User: How can an antibody grip a surface where acidic side chains, which favor water, lie among exposed hydrophobic ones? That is the problem at this site on a bacterial DUF4926 domain-containing protein.

Target: MINQYDVVESLIDIPKENLYIGDKGTVVEDFDDNYCMVEFLQENSSIPKTVDPVPIMHKKNLKVVWKHNIKAIPK

Starting Fv: VH: EVQLVQSGAEVKKPGASVKVSCKASGYTSSSDYMHWVRQAPGQGLEWIGYIAPLIDFTTYRRKFQGRVTMTADTSTSTVYMELSSLRSEDTAVYYCARLDYRLRSYSALAYWGQGTLVTVSS VL: DVQVTQSPSSLSASVGDRVTITCRSSQSFVDENEEKQLSWYLHKPGKAPQLLIYEVSNRLSGVPDRFSGSGSGTDFTLTISSLQPEDFATYYCQQKFGKPYTFGQGTKVEIK

Modelled complex:
């Protein structure tokens, strides 16, 4: 369900990471059915808000808020 | 700041295996994952796959599936790539490489090892 | 799989020349985050590849400003505005739109 470059929302708080329910991020690497790497940015910024700039997150703790799209253009 | 140091050159016969190491130093993260790339003589760069040690996950390009195994020793910040059933076309320089998340370069391999020449000859 | 094709395969140029190398993707992307997933590398014999440009147009710190990247959709370009002696090398693009994360076949820039 969660794929690389989807925009996701955290369903949990991780205070040590400065991550809270509702924080949005982009999936930058999709590993398997359970895990992905997510970049959460400070509001209106390109600066990571979390202590780990790209924490590995369990997908059960995430909700998709935007699906990326891909369109092949044949030669 | 980040340095990737690989093991030395290897000469192997067809049918053998080789295991190349890559040790990271400087700034590292437990979420880091390591890519492997090779270049055969006269050829371009070829992506092999990566290992994400924190979650014990590996993915390999299809042509290497079944012959390549990547492992990690997190206590020494070292990853390994083992390639089995070697053929002459596996002669190449093998590189480990990783992204730099501090500079938001997650689209690109910012840090590279010095390379390990593996020569497969009879 | 996403393929990237470089053009030209090789070129001869003199110091001071403007050099343009193109990389074309087999897929077009409409998503801002995904569209940025193209990078450029410089590779010299006996050395590790060097990242030059990430996310299409961003120079890595320490890369001279004569290097620039641009593009969108399927067409991406690396430009060297005034070629220097140290710029004779092989250049590669790499895509991270989808696995496997393939490289272009390379463009060798040789001294004329």
């Amino acid at each position: 369900m969660i794929n690389q470059y989807d925009v996701v929302e955290s369903l949990i708080d991780i205070p040590k990471e400065n991550l809270y329910i509702g924080d949005k991020g982009t999936v930058v690497e999709d590993f398997d059915d359970n895990y992905c790497m997510v970049e959460f940015l400070q509001e209106n910024s390109s600066i990571p808000k979390t202590v780990d700039p790209v924490p590995i997150m369990h997908k059960k703790n995430l909700k998709v808020v935007w699906k990326h799209n891909i369109k092949a253009i044949p030669k | 700041e980040v340095q990737l140091v690989q093991s030395g050159a290897e000469v192997k016969k067809p049918g053998a295996s080789v295991k190349v190491s890559c040790k990271a130093s400087g700034y590292t993260s437990s979420s880091d994952y390591m890519h492997w790339v090779r270049q055969a003589p006269g050829q371009g760069l070829e992506w092999i796959g990566y290992i994400a040690p924190l979650i014990d996950f590996t993915t390999y390009r299809r042509k290497f599936q079944g012959r390549v195994t990547m492992t990690a020793d997190t206590s020494t910040s070292t990853v390994y790539m083992e390639l089995s059933s070697l053929r002459s076309e596996d002669t190449a320089v093998y590189y480990c490489a990783r992204l730099d998340y501090r500079l938001r370069s997650y689209s690109a391999l910012a840090y590279w090892g010095q390379g390990t020449l593996v020569t497969v000859s009879s | 799989d996403v393929q990237v094709t470089q053009s030209p395969s090789s070129l001869s140029a003199s110091v001071g020349d403007r050099v343009t190398i193109t990389c074309r993707s087999s897929q077009s992307f409409v998503d801002e985050n995904e569209e940025k997933q193209l990078s450029w590398y410089l590779h010299k014999p006996g050395k590790a590849p060097q990242l030059l440009i990430y996310e299409v147009s961003n120079r890595l710190s320490g890369v001279p400003d004569r290097f620039s990247g641009s593009g969108s959709g399927t067409d991406f370009t690396l430009t060297i505005s005034s070629l220097q002696p140290e710029d004779f090398a092989t250049y590669y693009c790499q895509q991270k739109f989808g696995k496997p994360y393939t490289f272009g076949q390379g463009t060798k820039v040789e001294i004329k």

Expert: It has to cover the nonpolar patches while giving nearby carboxylates polar partners. Every structure and outcome here is a computed prediction, untested by experiment. Binder residues are marked HC (heavy chain) or LC (light chain), unmarked residues are the target's, and numbering is sequential along each chain.

User: What does HC Tyr50 to His do in the first round?

Expert: It brings a large predicted loss. The tyrosine hydrogen-bonds to Glu29 and rests against both it and Phe31, while histidine holds neither. The smaller ring probably cannot reach them.

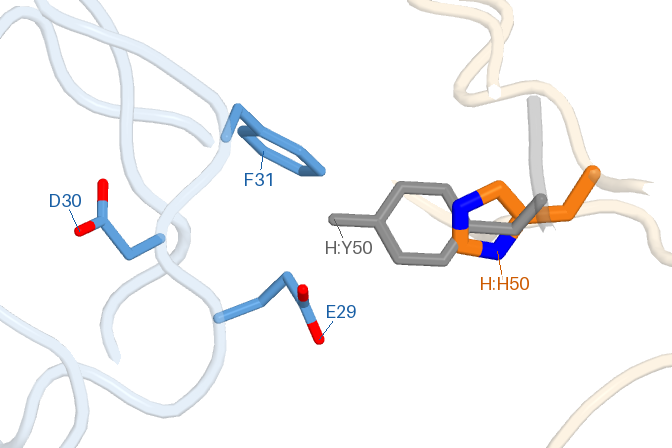
HC Tyr50 to His, with the old side chain gray, the new one orange, and target Glu29, Asp30 and Phe31 blue. Here and below, any dashes link polar atoms that lie close in one sampled model; only those that persist from model to model count as bonds in the text.

User: What about HC Phe57 to Ser with LC Lys96 to Phe?

Expert: The pair badly underperforms the start in silico. It removes a ring lying against Phe31 and Asp32, and a salt bridge to Glu29. Either could matter, but the variant cannot be placed reliably, so its contacts are unknown.

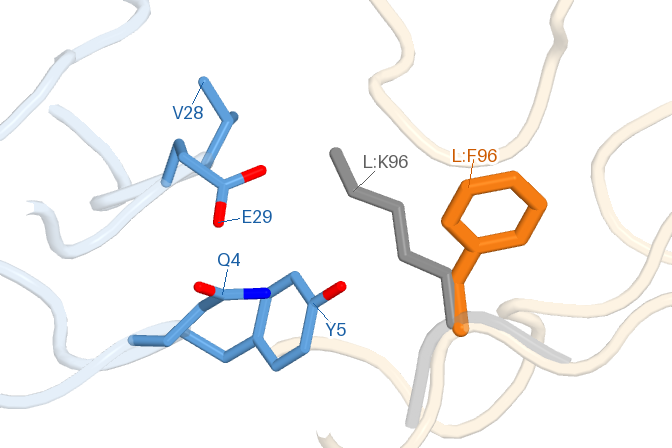
LC Lys96 to Phe, overlaid on the earlier pose, near target Tyr5 and Glu29.

User: And HC Tyr27 to Phe?

Expert: That is a predicted loss. The tyrosine only grazes Pro53, and phenylalanine has no lasting contact. HC Ser31 also slips off Ile56, and HC Tyr33 off Phe31, so the hydroxyl may help position this loop.

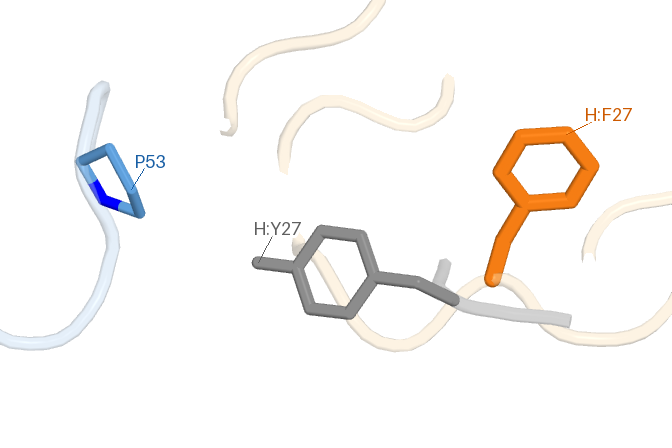
HC Tyr27 to Phe beside target Pro53.

User: How do HC Ser31 to Asn, LC Gln37 to Asp and LC Tyr101 to Phe fare together?

Expert: They fall far below the start in silico. HC Asn31 adds a hydrogen bond to the Val54 backbone, and LC Asp37 one to Tyr5. However, LC Phe101 lacks the hydroxyl that bonded to Gln4 and Glu29, and LC Lys96 loses its backbone bond to Tyr5. Those losses plausibly outweigh the additions.

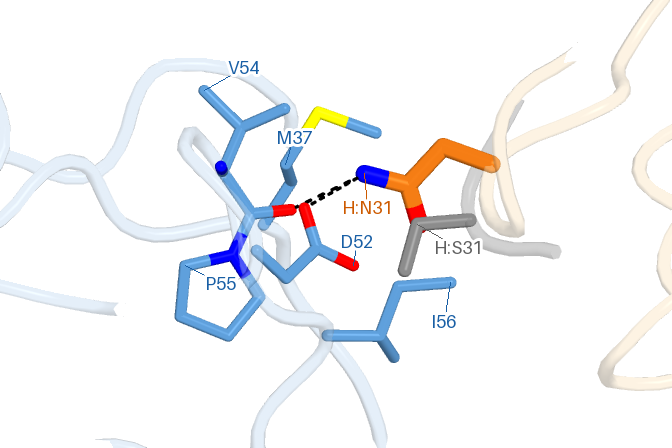
HC Ser31 to Asn among target Asp52, Val54 and Ile56.

User: What of HC Phe57 to Tyr, LC Asn33 to Asp and LC Lys96 to His?

Expert: A predicted loss follows, so the start remains the running best. HC Tyr57 gains a hydrogen bond to the Phe31 backbone, but LC Asp33 drops some faint contacts and LC His96 forfeits the Glu29 salt bridge. A more negative binder may suit this acidic site poorly.

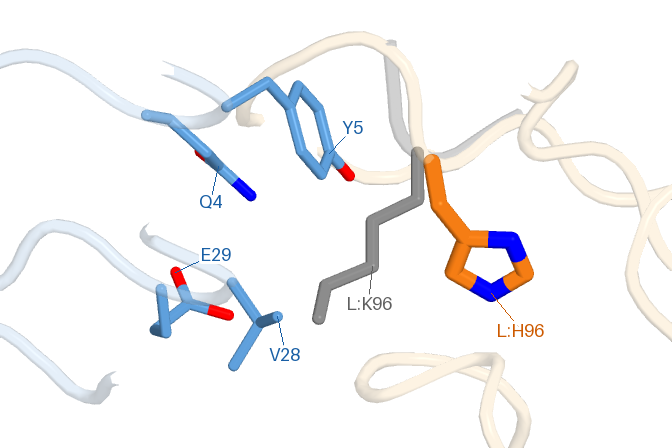
LC Lys96 to His near target Tyr5 and Glu29.

User: And HC Tyr33 to Ile alone?

Expert: It outperforms the start in silico and becomes the running best. Isoleucine gives up a hydrogen bond to Glu29 but still nestles against Glu29, Phe31 and Met37, while HC Tyr106 picks up Tyr5. A compact hydrophobe seems to fit here better than a long phenol.

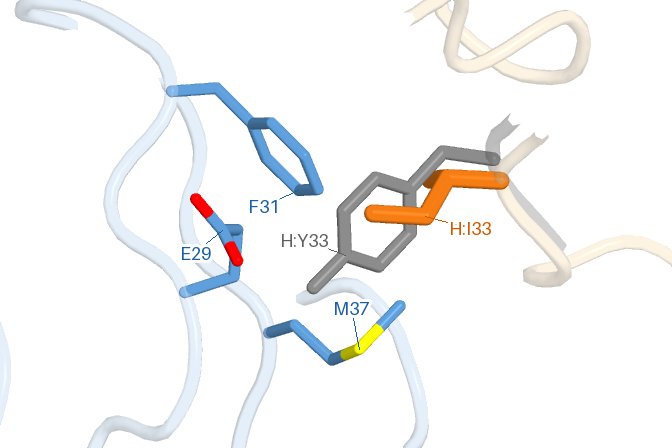
HC Tyr33 to Ile with target Glu29, Phe31 and Met37.

User: Suppose HC Ser31 to Asn comes with LC Val30 to Leu and LC Glu35 to Ile?

Expert: The prediction is level with the running best, so none is kept. HC Asn31 retains Asp52 and Ile56, and LC Leu30 still only brushes Lys71. LC Ile35 reaches His68 as well as Tyr5, while HC Ile33 leaves Glu29.

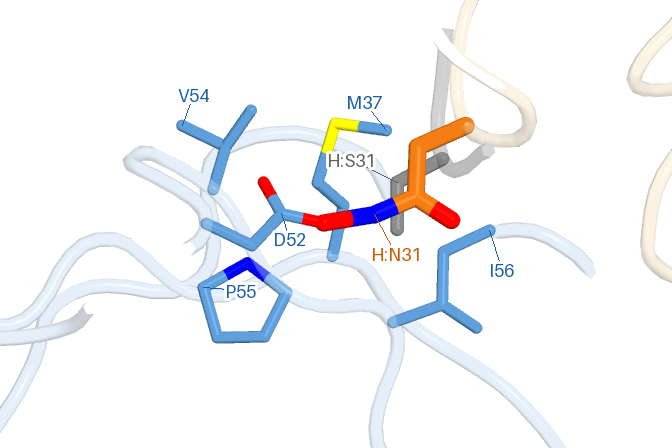
HC Ser31 to Asn near target Asp52 and Ile56.

User: What happens with HC Tyr50 to Gln, HC Ile55 to Trp and LC Glu35 to Arg?

Expert: This set underperforms in silico. Glutamine preserves the Glu29 hydrogen bond without the ring's packing, tryptophan keeps Ile56 but abandons Phe31 and Tyr35, and arginine leaves Tyr5. Uncovering Phe31 is a likely cost, though no mutation is isolated.

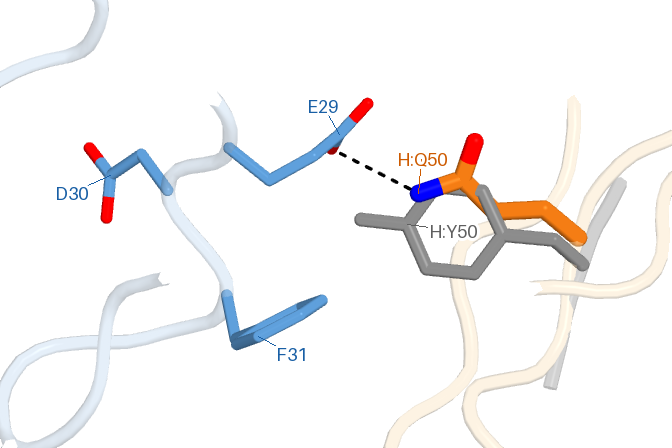
HC Tyr50 to Gln beside target Glu29 and Phe31.

User: And HC Ile33 to Asn?

Expert: The result is a predicted loss. Asparagine is similar in size but polar, and merely skims Glu29, Phe31 and Met37. This suggests isoleucine's advantage involves its nonpolar surface as well as its compactness.

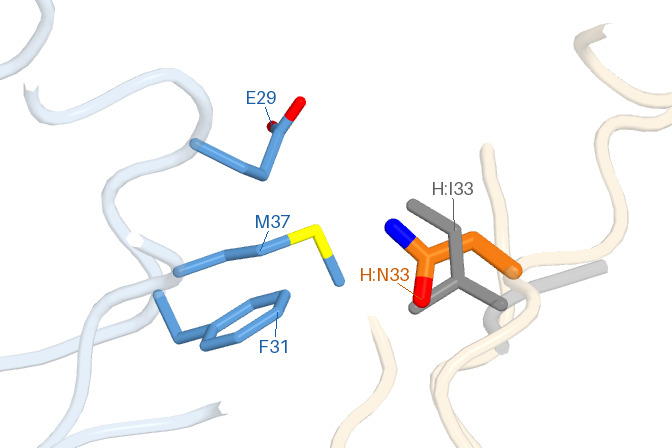
HC Ile33 to Asn with target Glu29, Phe31 and Met37.

User: How about HC Arg104 to Gly with LC Pro100 to Val?

Expert: Together they give a predicted gain, and both join the running best. Arginine lay along Glu39, Leu41 and Ser46, whereas glycine hardly reaches Glu39. LC position 100 has no persistent target contact either way. The first LC loop gains contacts with Ile73, His68 and Tyr5, although LC Gln37 and LC Lys96 lose interactions with Tyr5. Altered loop flexibility may be responsible, but neither mutation can be credited alone.

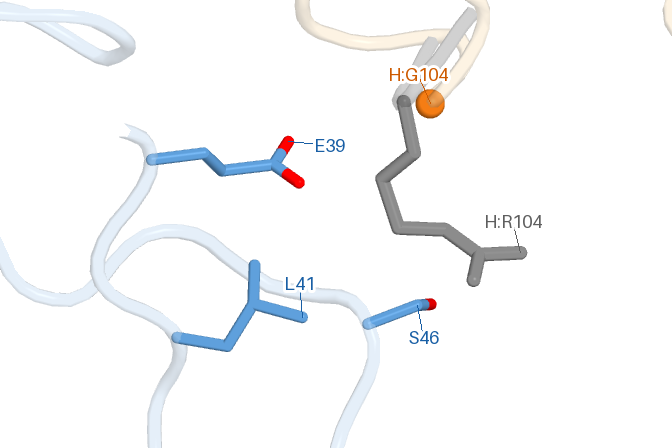
HC Arg104 to Gly near target Glu39, Leu41 and Ser46.

User: What does HC Ser31 to Asn do alongside LC Asn33 to Tyr?

Expert: It makes no real difference in silico, and the running best stands. HC Asn31 keeps Asp52 and bonds to the backbone of Val54 instead of Ile56. LC Tyr33 adds His68, perhaps offset by reduced HC packing around Glu29, Phe31 and Met37.

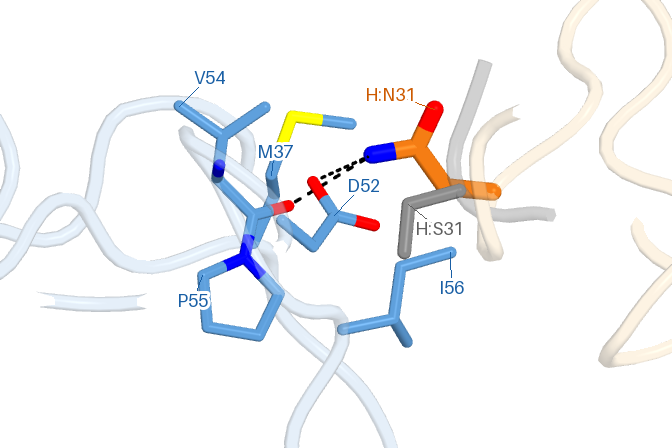
HC Ser31 to Asn beside target Asp52, Val54 and Ile56.

User: And a round of HC Ser105 to Pro, HC Ala108 to Gly and LC Leu60 to Ala?

Expert: The trio outperforms the running best in silico and is carried forward. Proline settles against Val28 and Glu39, where serine had no stable contact, while HC Tyr106 releases Glu39. The other two positions stay off the target. Hydrogen bonds also appear from HC Ser31 to the Val54 backbone and from LC Gln37 to Tyr5. Proline may supply both packing and stiffness, though its share is not isolated.

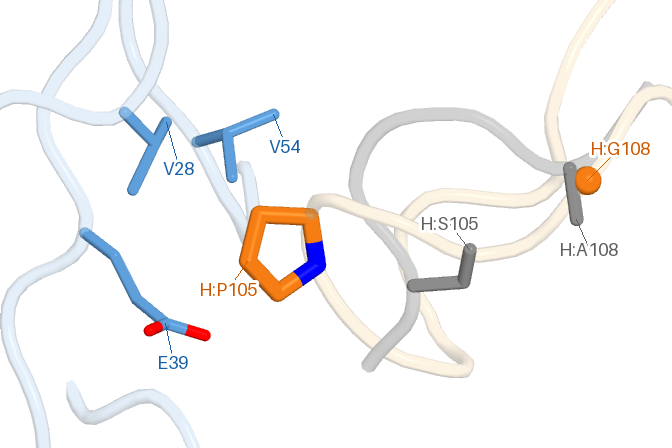
HC Ser105 to Pro and HC Ala108 to Gly, with the old binder overlaid on the new pose, near target Val28, Glu39 and Val54.

User: What about HC Tyr106 to Asn with LC Asn33 to Gln?

Expert: The predicted outcome is a tie, and neither is adopted. Glutamine stays against Tyr5, while asparagine loses the tyrosine's contact with Val28. That ring may be dispensable once HC Pro105 covers Val28.

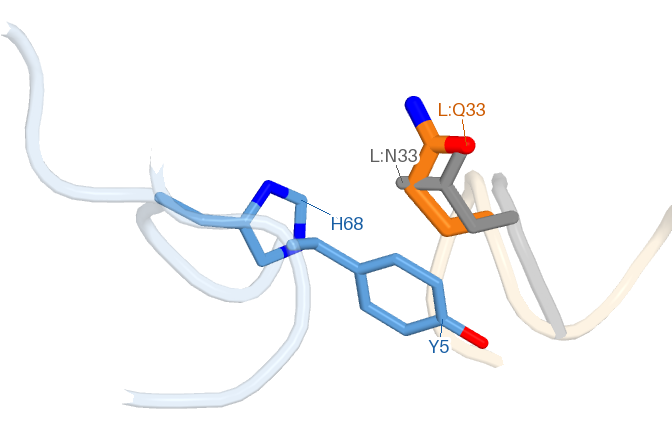
LC Asn33 to Gln near target Tyr5 and His68.

User: And HC Phe57 to Leu with LC Lys99 to His?

Expert: They produce a predicted loss. Leucine still meets Phe31 and Asp32. Histidine keeps the bond to the Asp30 backbone and adds one to Glu29, but leaves Phe31. The contacts do not clearly explain this, though thinner coverage of Phe31 or lost positive charge could contribute.

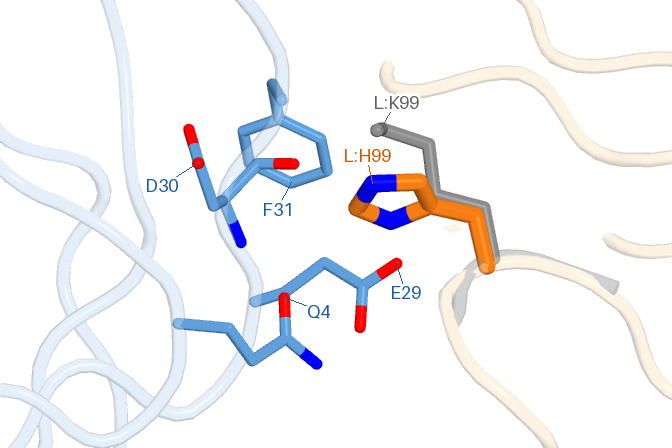
LC Lys99 to His among target Glu29, Asp30 and Phe31.

User: What does HC Tyr27 to Met do?

Expert: It is about neutral in silico and is not kept. The faint Pro53 contact disappears, as does HC Ser31's bond to the Val54 backbone. Why methionine is tolerated when phenylalanine, in an earlier background, is not remains unexplained.

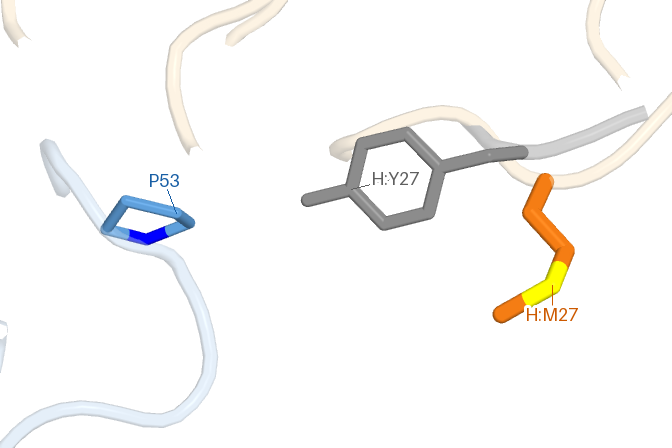
HC Tyr27 to Met beside target Pro53.

User: Which design is best overall?

Expert: The one from round twelve, which far outperforms the start in silico and has a confidently predicted interface. It carries HC Ile33, HC Gly104, HC Pro105, HC Gly108, LC Ala60 and LC Val100.

Final Fv: VH: EVQLVQSGAEVKKPGASVKVSCKASGYTSSSDIMHWVRQAPGQGLEWIGYIAPLIDFTTYRRKFQGRVTMTADTSTSTVYMELSSLRSEDTAVYYCARLDYRLGPYSGLAYWGQGTLVTVSS VL: DVQVTQSPSSLSASVGDRVTITCRSSQSFVDENEEKQLSWYLHKPGKAPQLLIYEVSNRASGVPDRFSGSGSGTDFTLTISSLQPEDFATYYCQQKFGKVYTFGQGTKVEIK

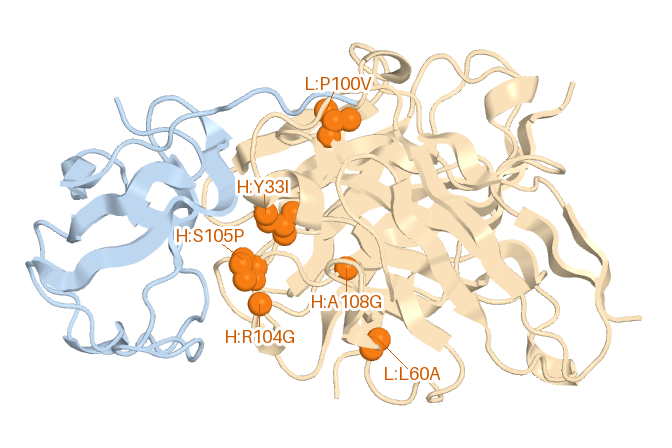
The final complex, with the target pale blue, the binder pale orange and side chains that differ from the start as orange spheres.

User: So what does this target want from a binder?

Expert: The predictions favor nonpolar cover around Phe31: aromatic rings at HC 50 and HC 57, and branched hydrophobes at HC 33 and HC 55, which extend to Met37, Tyr35 and Ile56. They also favor partners for the acids, with HC Tyr50 and LC Lys96 at Glu29, LC Lys99 at the Asp30 backbone, and a small hydrogen-bonding residue at HC 31 for Asp52. The first LC loop surrounds Tyr5, and glycine and proline in the third HC loop are favored within the combinations tried.

The predictions argue against shortening HC Tyr50 or putting asparagine at HC 33. Less certainly, because those mutations come in groups, they discourage replacing HC Phe57 or either of those lysines. An extra hydrogen bond is not expected to improve binding reliably when it costs packing on Phe31 or a partner for Glu29.